# Reading a nanobody interface with the phosphocarrier protein HPr

The surface that this nanobody covers on the bacterial phosphocarrier protein HPr is built from helices and neighbouring loops. The helices display a hydrophobic patch of alanine, valine, isoleucine, methionine and leucine, and around it lie several arginines, a histidine and a serine.

Target sequence: MTSRTADVMIVNKRGLHARAAAKFVGVARGFEAQLRVTRDGECADGRSIMDLLMLGAGPGISLTLTAEGADAPALVGALKALVESGFDEGE

Starting nanobody: EVQLVESGGGLVQPGRSLTLSCAASGFSISGRLVGWYRQAPGKQRELVAAIVDDVPLYADSVKGRFTISRDNAKNSIYLQMNSLRPEDTALYYCAIALSLYSTSFSEEKFDYWGQGTQVTVSS

Backbone model:
Amino acid sequence: MTSRTADVMIVNKRGLHARAAAKFVGVARGFEAQLRVTRDGECADGRSIMDLLMLGAGPGISLTLTAEGADAPALVGALKALVESGFDEGE
Amino acid sequence: EVQLVESGGGLVQPGRSLTLSCAASGFSISGRLVGWYRQAPGKQRELVAAIVDDVPLYADSVKGRFTISRDNAKNSIYLQMNSLRPEDTALYYCAIALSLYSTSFSEEKFDYWGQGTQVTVSS
Repeated sequence: MTSRTADVMIVNKRGLHARAAAKFVGVARGFEAQLRVTRDGECADGRSIMDLLMLGAGPGISLTLTAEGADAPALVGALKALVESGFDEGE
Repeated sequence: EVQLVESGGGLVQPGRSLTLSCAASGFSISGRLVGWYRQAPGKQRELVAAIVDDVPLYADSVKGRFTISRDNAKNSIYLQMNSLRPEDTALYYCAIALSLYSTSFSEEKFDYWGQGTQVTVSS
């Protein structure tokens, strides 16, 4: 059983809104590991756009990514890169 | 002029299936937030399913039973409804939002709505 945890910070101006959440979930669909996202104790299914939106994560907010499964390191790495890029939004 | 026309509703027995269609005209659905809502008598309109940037999402009450899809070439949105239950009885609406930057799926975030198609599930 493989587990990986990473902290990431929201950097894009619009935060974790519907399109950003869709990109996040879209990346996760290429992996098998279980994925949870935590903000200040609130936990979201990392594969659910609705759960992610309910976190209310704006710019400057830190999230914890927790993955469990054989490909957990790869999944967390891909998601960390996406979040750090600002969800590929040029602002 | 933007128009959304739903079809495929009807009266069915519990456990059966229906496919709803929504034909859009006057603009392209590609790259838009599209969804299906439903309203039962005496209740508020609620989200059933939506697609955000080709990623589907579902209300908990329909997960595993309903599938949303779209065909950008036909400018159409579909809702496959399997294992229908009496509590699925409602007027079903197709809805489209022009913005993908919403922080919720509240009704006021959607810009265009169809007239609705009735789905009735009863013995």

Every structure and binding outcome here comes from computation, and none from measurement. Numbering runs sequentially along each chain and follows no antibody scheme.

The starting binder relies mainly on two of its complementarity-determining regions, the CDR2 and CDR3 loops, while its framework residue Leu47 rests against target Met50. Each mutant is made from the running best and compared with it.

## 1. Leu57 to Asp

Binder Leu57, in CDR2, lies against target Ile49 and Met50. With Asp in its place, predicted binding improves greatly, and this mutant becomes the running best.

Asp57 keeps those neighbours, hydrogen-bonds to their backbone, touches target Ser48 and forms a salt bridge with target Arg29. The backbone of binder Pro56 also bonds to Arg29, while that of binder Leu100 lets go of target His17. The likely advantage is a short polar side chain that satisfies backbone groups as leucine cannot.

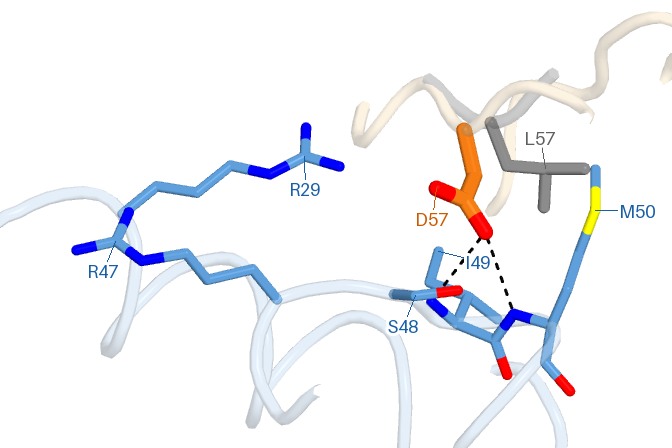
Leu57 to Asp, with the old side chain gray, the new one orange, and target Arg29, Ser48, Ile49 and Met50 blue. The close-ups each come from a single predicted structure, whose polar contacts are dashed; only those that persist from model to model count as bonds in the text.

## 2. Val52 to Ile, Asp57 to Leu, Ser104 to His

In CDR2, Val52 touches target Ala18, Ala22 and Ile49, and Asp57 makes the bonds just described. Ser104, in CDR3, grazes target Leu53. With all three substitutions, affinity is expected to fall sharply.

The mutant cannot be placed reliably on the target, so its contacts are unknown. Restoring Leu57 plausibly accounts for much of the loss, although the other substitutions may contribute.

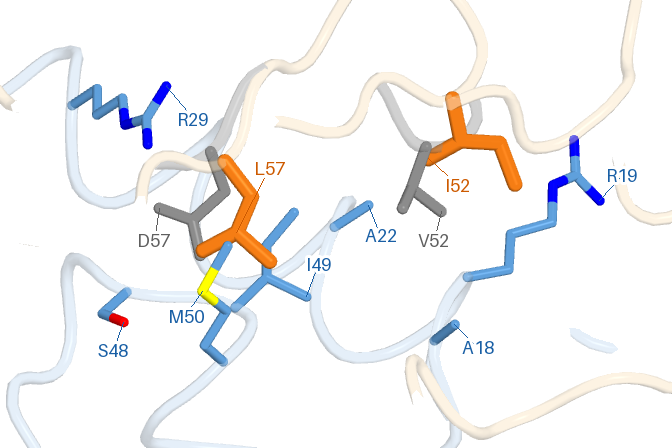
Asp57 to Leu and Val52 to Ile, superimposed on the earlier pose near target Ala18, Ala22, Arg29, Ile49 and Met50.

## 3. Arg32 to Lys, Leu33 to Ile, Ala59 to Ile

In CDR1, Arg32 has no lasting contact with the target, and Leu33 only brushes target Ala18. Ala59, in CDR2, just reaches target Met50. Evaluated together, the substitutions help predicted binding, and all three enter the running best.

The new residues are as peripheral as the old ones. The contacts do not explain the gain, and no single substitution can take the credit.

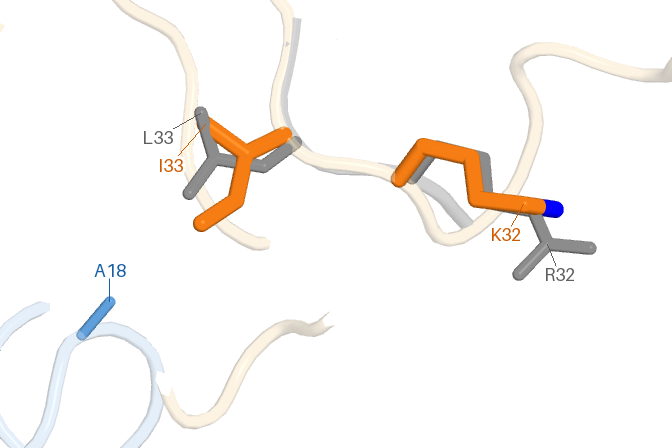
Leu33 to Ile and Arg32 to Lys, shown with target Ala18.

## 4. Ser99 to Asp

Ser99 sits in CDR3 without a regular partner on the target. Substituting Asp has a roughly neutral influence on modelled binding, so the running best keeps serine.

Asp99 finds no partner either, although binder Tyr101 gains a hydrogen bond to target Arg19. Simply adding negative charge to a loop facing an arginine-rich surface seems insufficient.

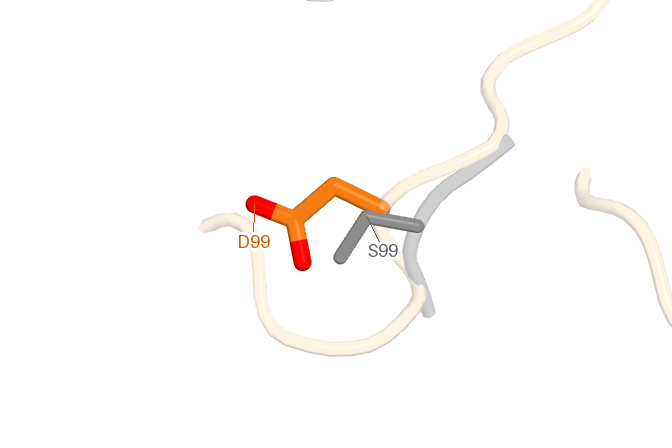
Ser99 to Asp, with no target residue near enough to draw.

## 5. Tyr101 to Asn

Tyr101, in CDR3, leans on Arg14 and His17 in a loop of the target. The Asn mutant is predicted to be a weaker binder than the running best and is set aside.

Asn101 touches the same residues, but a small amide probably covers them less well. An aromatic ring offers a broad face to the flat groups of arginine and histidine.

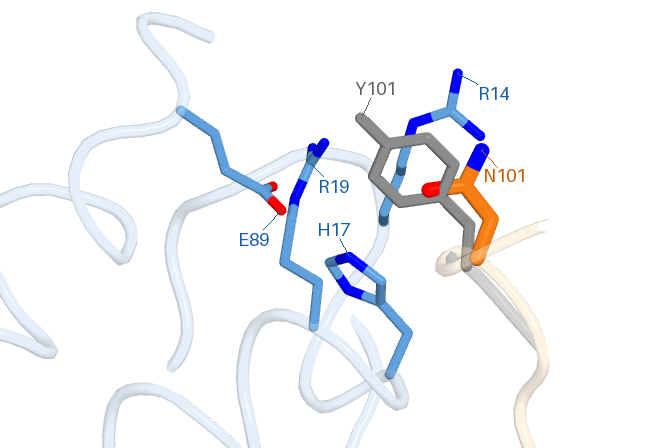
Tyr101 to Asn beside target Arg14, His17, Arg19 and Glu89.

## 6. Ser99 to Asp, Tyr101 to Arg, Ser106 to Gly

Of these CDR3 residues, only Tyr101 consistently meets the target, at Arg14 and His17. For the triple mutant, computed affinity is lower than for the running best.

Arg101 still touches both, but brings positive charge close to target Arg14 and Arg19, and binder Thr103 loses its contact with target His17. Asp99 and Gly106 remain unengaged. Repulsion and loss of the ring are plausible causes, though this mutant does not isolate them.

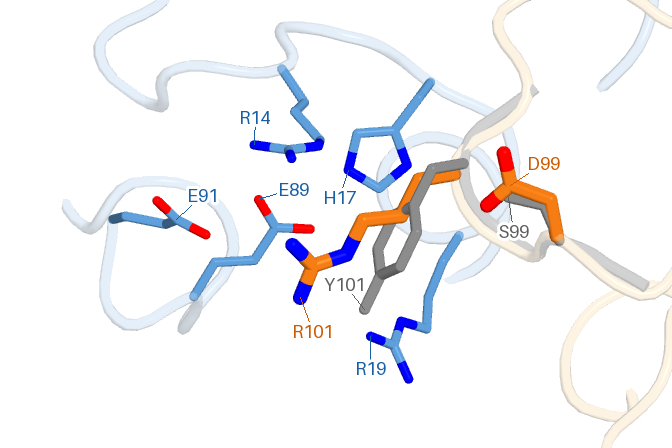
Tyr101 to Arg and Ser99 to Asp, with target Arg14, His17, Arg19, Glu89 and Glu91.

## 7. Tyr101 to Asp

Here an acid replaces the ring that covers target Arg14 and His17. The predicted consequence is that binding worsens greatly.

Asp101 forms a salt bridge with Arg14 but no longer reaches His17. A charged group must shed water to pair up, and this pairing apparently cannot repay both that cost and the lost aromatic packing.

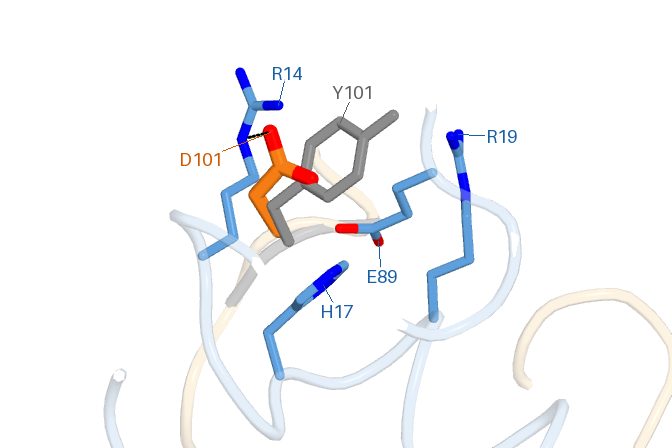
Tyr101 to Asp near target Arg14, His17, Arg19 and Glu89.

## 8. Tyr101 to Ser

Serine retains a hydroxyl but lacks the ring that Tyr101 sets against target Arg14 and His17. With this substitution, affinity is expected to decrease, so tyrosine stays.

Ser101 touches and hydrogen-bonds to Arg14. Target His17 regains its bond to the backbone of binder Leu100, but loses contact with binder positions 101 and 103. Taken together, the mutants at 101 suggest that the ring matters more than an added polar bond.

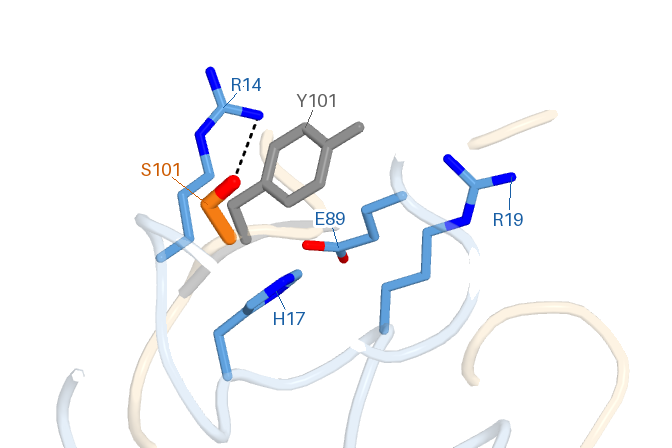
Tyr101 to Ser alongside target Arg14, His17, Arg19 and Glu89.

## 9. Asp57 to Met, Tyr58 to Ile, Ile59 to Val

In the running best, Asp57 bonds to target Arg29, Ser48 and the backbone of Ile49 and Met50. Its CDR2 neighbours Tyr58 and Ile59 only skim Met50. Evaluated as a set, these substitutions badly hurt predicted binding.

Met57 retains only packing against Met50, Ile58 has no persistent contact, and Val59 stays marginal. Binder Leu47 also loses Met50, and binder Pro56 loses Arg29. Removing the polar group at 57 is the likeliest cause, though the effects cannot be separated.

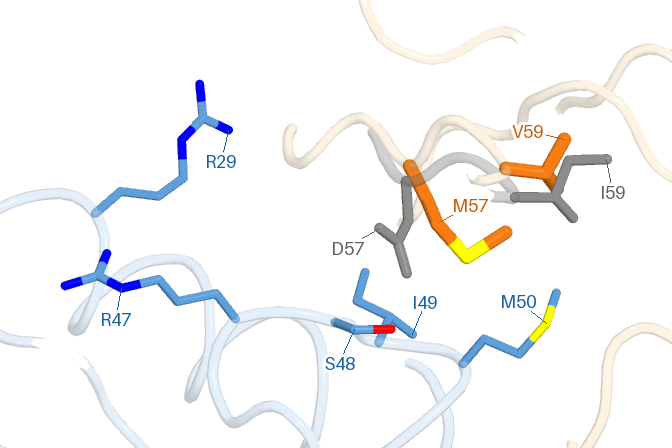
Asp57 to Met and Ile59 to Val, with target Arg29, Ser48, Ile49 and Met50.

## 10. Ser102 to Ile

Ser102, in CDR3, makes a backbone-to-backbone hydrogen bond with target Ala18. Ile at this position favors binding in the model and is carried forward into the running best.

The backbone bond persists and no new contact appears, leaving the gain unexplained by contacts. One possibility is that isoleucine, which branches close to the backbone, steadies the loop in its bound shape.

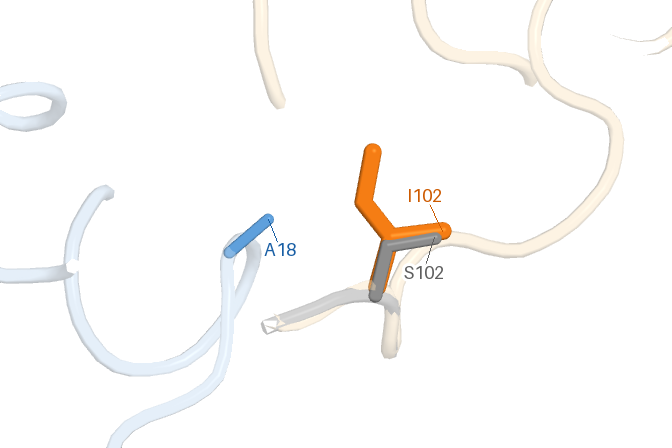
Ser102 to Ile next to target Ala18.

## 11. Asp53 to Tyr

Binder Asp53, in CDR2, forms a salt bridge with target Arg19. The Tyr mutant is predicted to bind more weakly than the running best.

Tyr53 hydrogen-bonds to Arg19 and lies against both it and target Lys23, but the charge pairing is gone. In contrast to position 101, this site seems to value an acid above a ring.

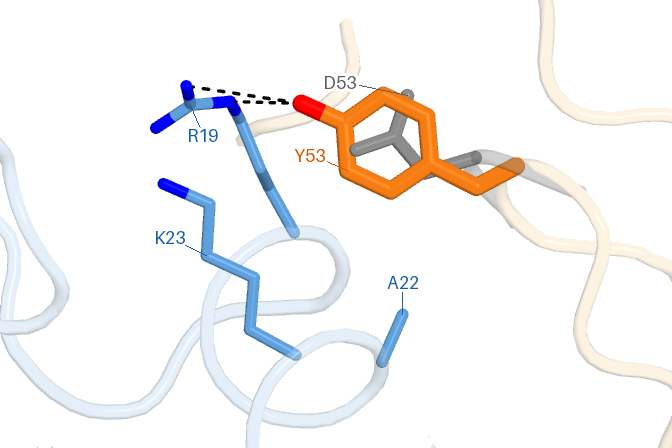
Asp53 to Tyr with target Arg19, Ala22 and Lys23.

## 12. Asp57 to Thr

Binder Asp57 engages target Arg29, Ser48 and the backbone of Ile49 and Met50. With Thr there, computed affinity is similar to that of the running best, which retains Asp.

Thr57 touches Ile49 and hydrogen-bonds to the Met50 backbone, while binder Ile59 settles against Met50. The salt bridge and the bond from binder Pro56 to Arg29 disappear at little apparent cost. This suggests that bonding to the target backbone matters more here than charge, although the added packing may compensate.

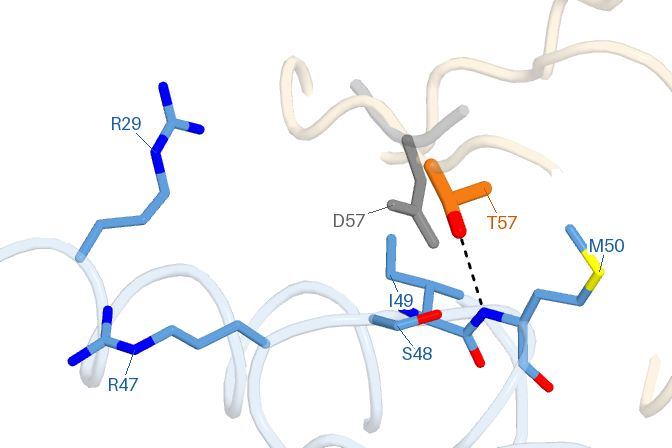
Asp57 to Thr among target Arg29, Ser48, Ile49 and Met50.

## 13. Val52 to Trp

Val52 nestles among target Ala18, Ala22 and Ile49. When the much larger Trp replaces it, predicted binding worsens severely.

Trp52 contacts target Arg19 and Ala22 instead. Binder Asp53 and Asp57 both lose their salt bridges, and Asp57 no longer packs against Ile49. The bulky ring probably cannot fit the space and displaces the rest of CDR2.

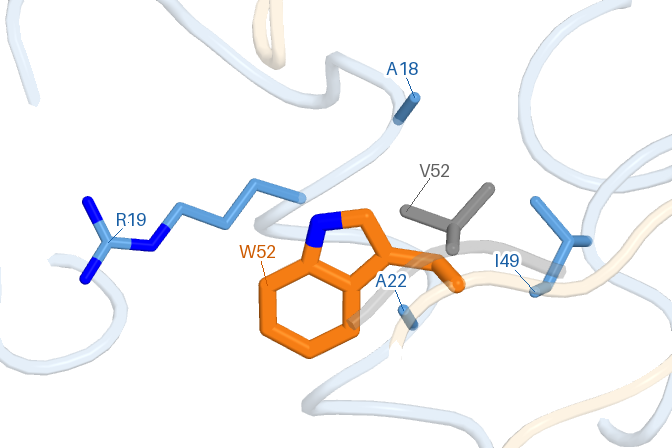
Val52 to Trp near target Ala18, Arg19, Ala22 and Ile49.

## 14. Asp57 to Pro

Proline replaces the side chain that bonds to target Arg29, Ser48 and the backbone of Ile49 and Met50. In that event, affinity is expected to drop steeply.

Pro57 touches only Met50, and binder Pro56 loses its bond to Arg29. Unlike Asp or Thr, proline has no side-chain oxygen to offer the target backbone, and its rigid ring may also distort the loop.

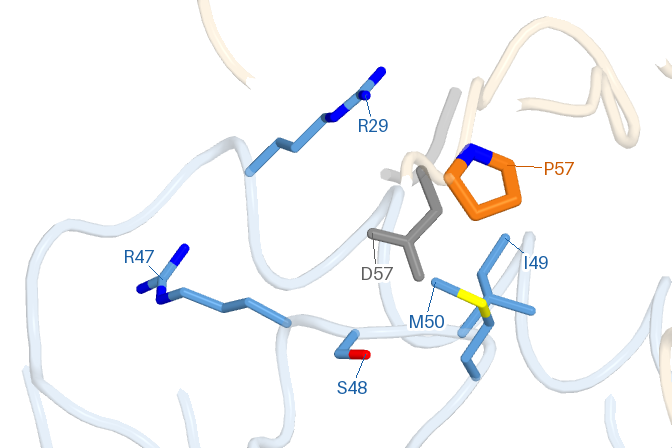
Asp57 to Pro beside target Arg29, Ser48, Ile49 and Met50.

## 15. Val52 to Ile, Leu100 to Tyr, Tyr101 to Asp

Val52 contacts target Ala18, Ala22 and Ile49. In CDR3, Leu100 rests on target Arg19 and shares a backbone hydrogen bond with it, while Tyr101 covers target Arg14 and His17. In combination, the substitutions hurt predicted binding, and none is kept.

Ile52 preserves valine's contacts. Tyr100 holds on to Arg19 and adds hydrogen bonds to Arg14 and, through its own backbone, His17. Asp101 touches both and forms a salt bridge with Arg14. The loss is milder than with Asp101 alone, hinting at compensation, though the running best has changed in between.

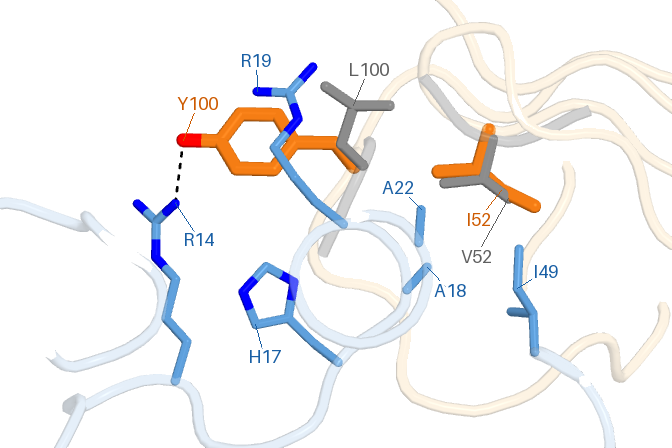
Val52 to Ile and Leu100 to Tyr, with target Arg14, His17, Ala18, Arg19, Ala22 and Ile49.

## 16. Thr103 to Arg

Thr103, in CDR3, sits against target His17. Arg here has an essentially neutral influence on predicted binding and is not adopted.

Arg103 keeps that contact and hydrogen-bonds to the backbone of target Ala57, while binder Asp53 gains packing against target Arg19. The cost of immobilizing a long, flexible side chain may cancel these additions.

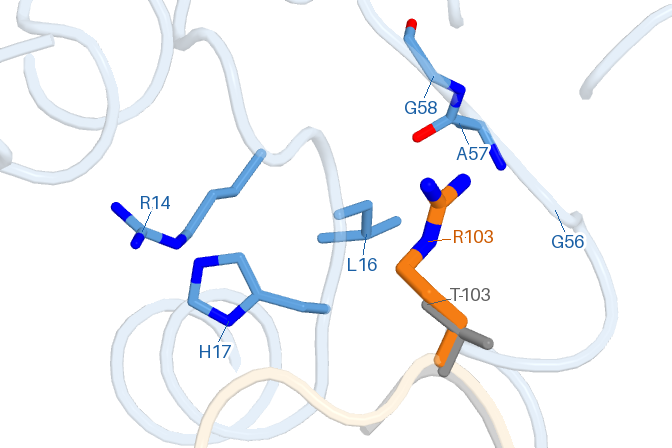
Thr103 to Arg with target Arg14, Leu16, His17, Gly56, Ala57 and Gly58.

## 17. Thr103 to Ile

This substitution makes the branched residue resting on target His17 fully hydrophobic. The Ile mutant is predicted to bind about as well as the running best, so Thr remains.

Ile103 makes only glancing contact with target His17 and Leu53. Since Thr, Arg and Ile fare alike, the position appears tolerant.

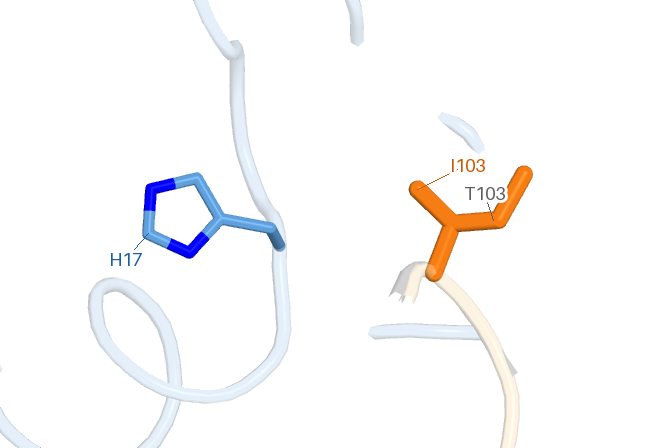
Thr103 to Ile next to target His17.

## What HPr wants from a binder

The best design overall is mutant 10, which carries Arg32 to Lys, Leu33 to Ile, Leu57 to Asp, Ala59 to Ile and Ser102 to Ile. It is predicted to bind far better than the starting nanobody, and its interface is modelled with confidence.

Final sequence: EVQLVESGGGLVQPGRSLTLSCAASGFSISGKIVGWYRQAPGKQRELVAAIVDDVPDYIDSVKGRFTISRDNAKNSIYLQMNSLRPEDTALYYCAIALSLYITSFSEEKFDYWGQGTQVTVSS

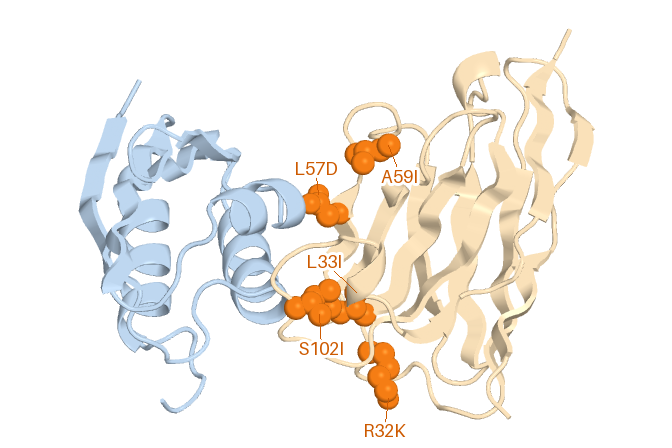
The whole final complex, with the target pale blue, the binder pale orange and side chains that differ from the start as orange spheres.

In CDR2, the predictions favor a short polar side chain at 57, Asp or Thr, that can hydrogen-bond to the target backbone around Met50. They also favor a compact hydrophobic residue such as Val at 52, and Asp at 53 to pair with target Arg19. Binder Leu47, Val55 and Phe105 cover the hydrophobic patch, although no mutant tests them.

In CDR3, the predictions favor Tyr101 against target Arg14 and His17, flanked by backbone bonds from binder Leu100 and Ile102 to target Arg19 and Ala18. Ile is preferred to Ser at 102, and Lys32, Ile33 and Ile59 are favored as a group, for reasons the contacts do not reveal. The single substitutions at 99 and 103 make little difference.

The predictions argue against Trp at 52, Tyr at 53, nonpolar residues at 57, and small or charged replacements for Tyr101. Despite this surface's many arginines, an acid is expected to help only where it also suits the local shape and packing.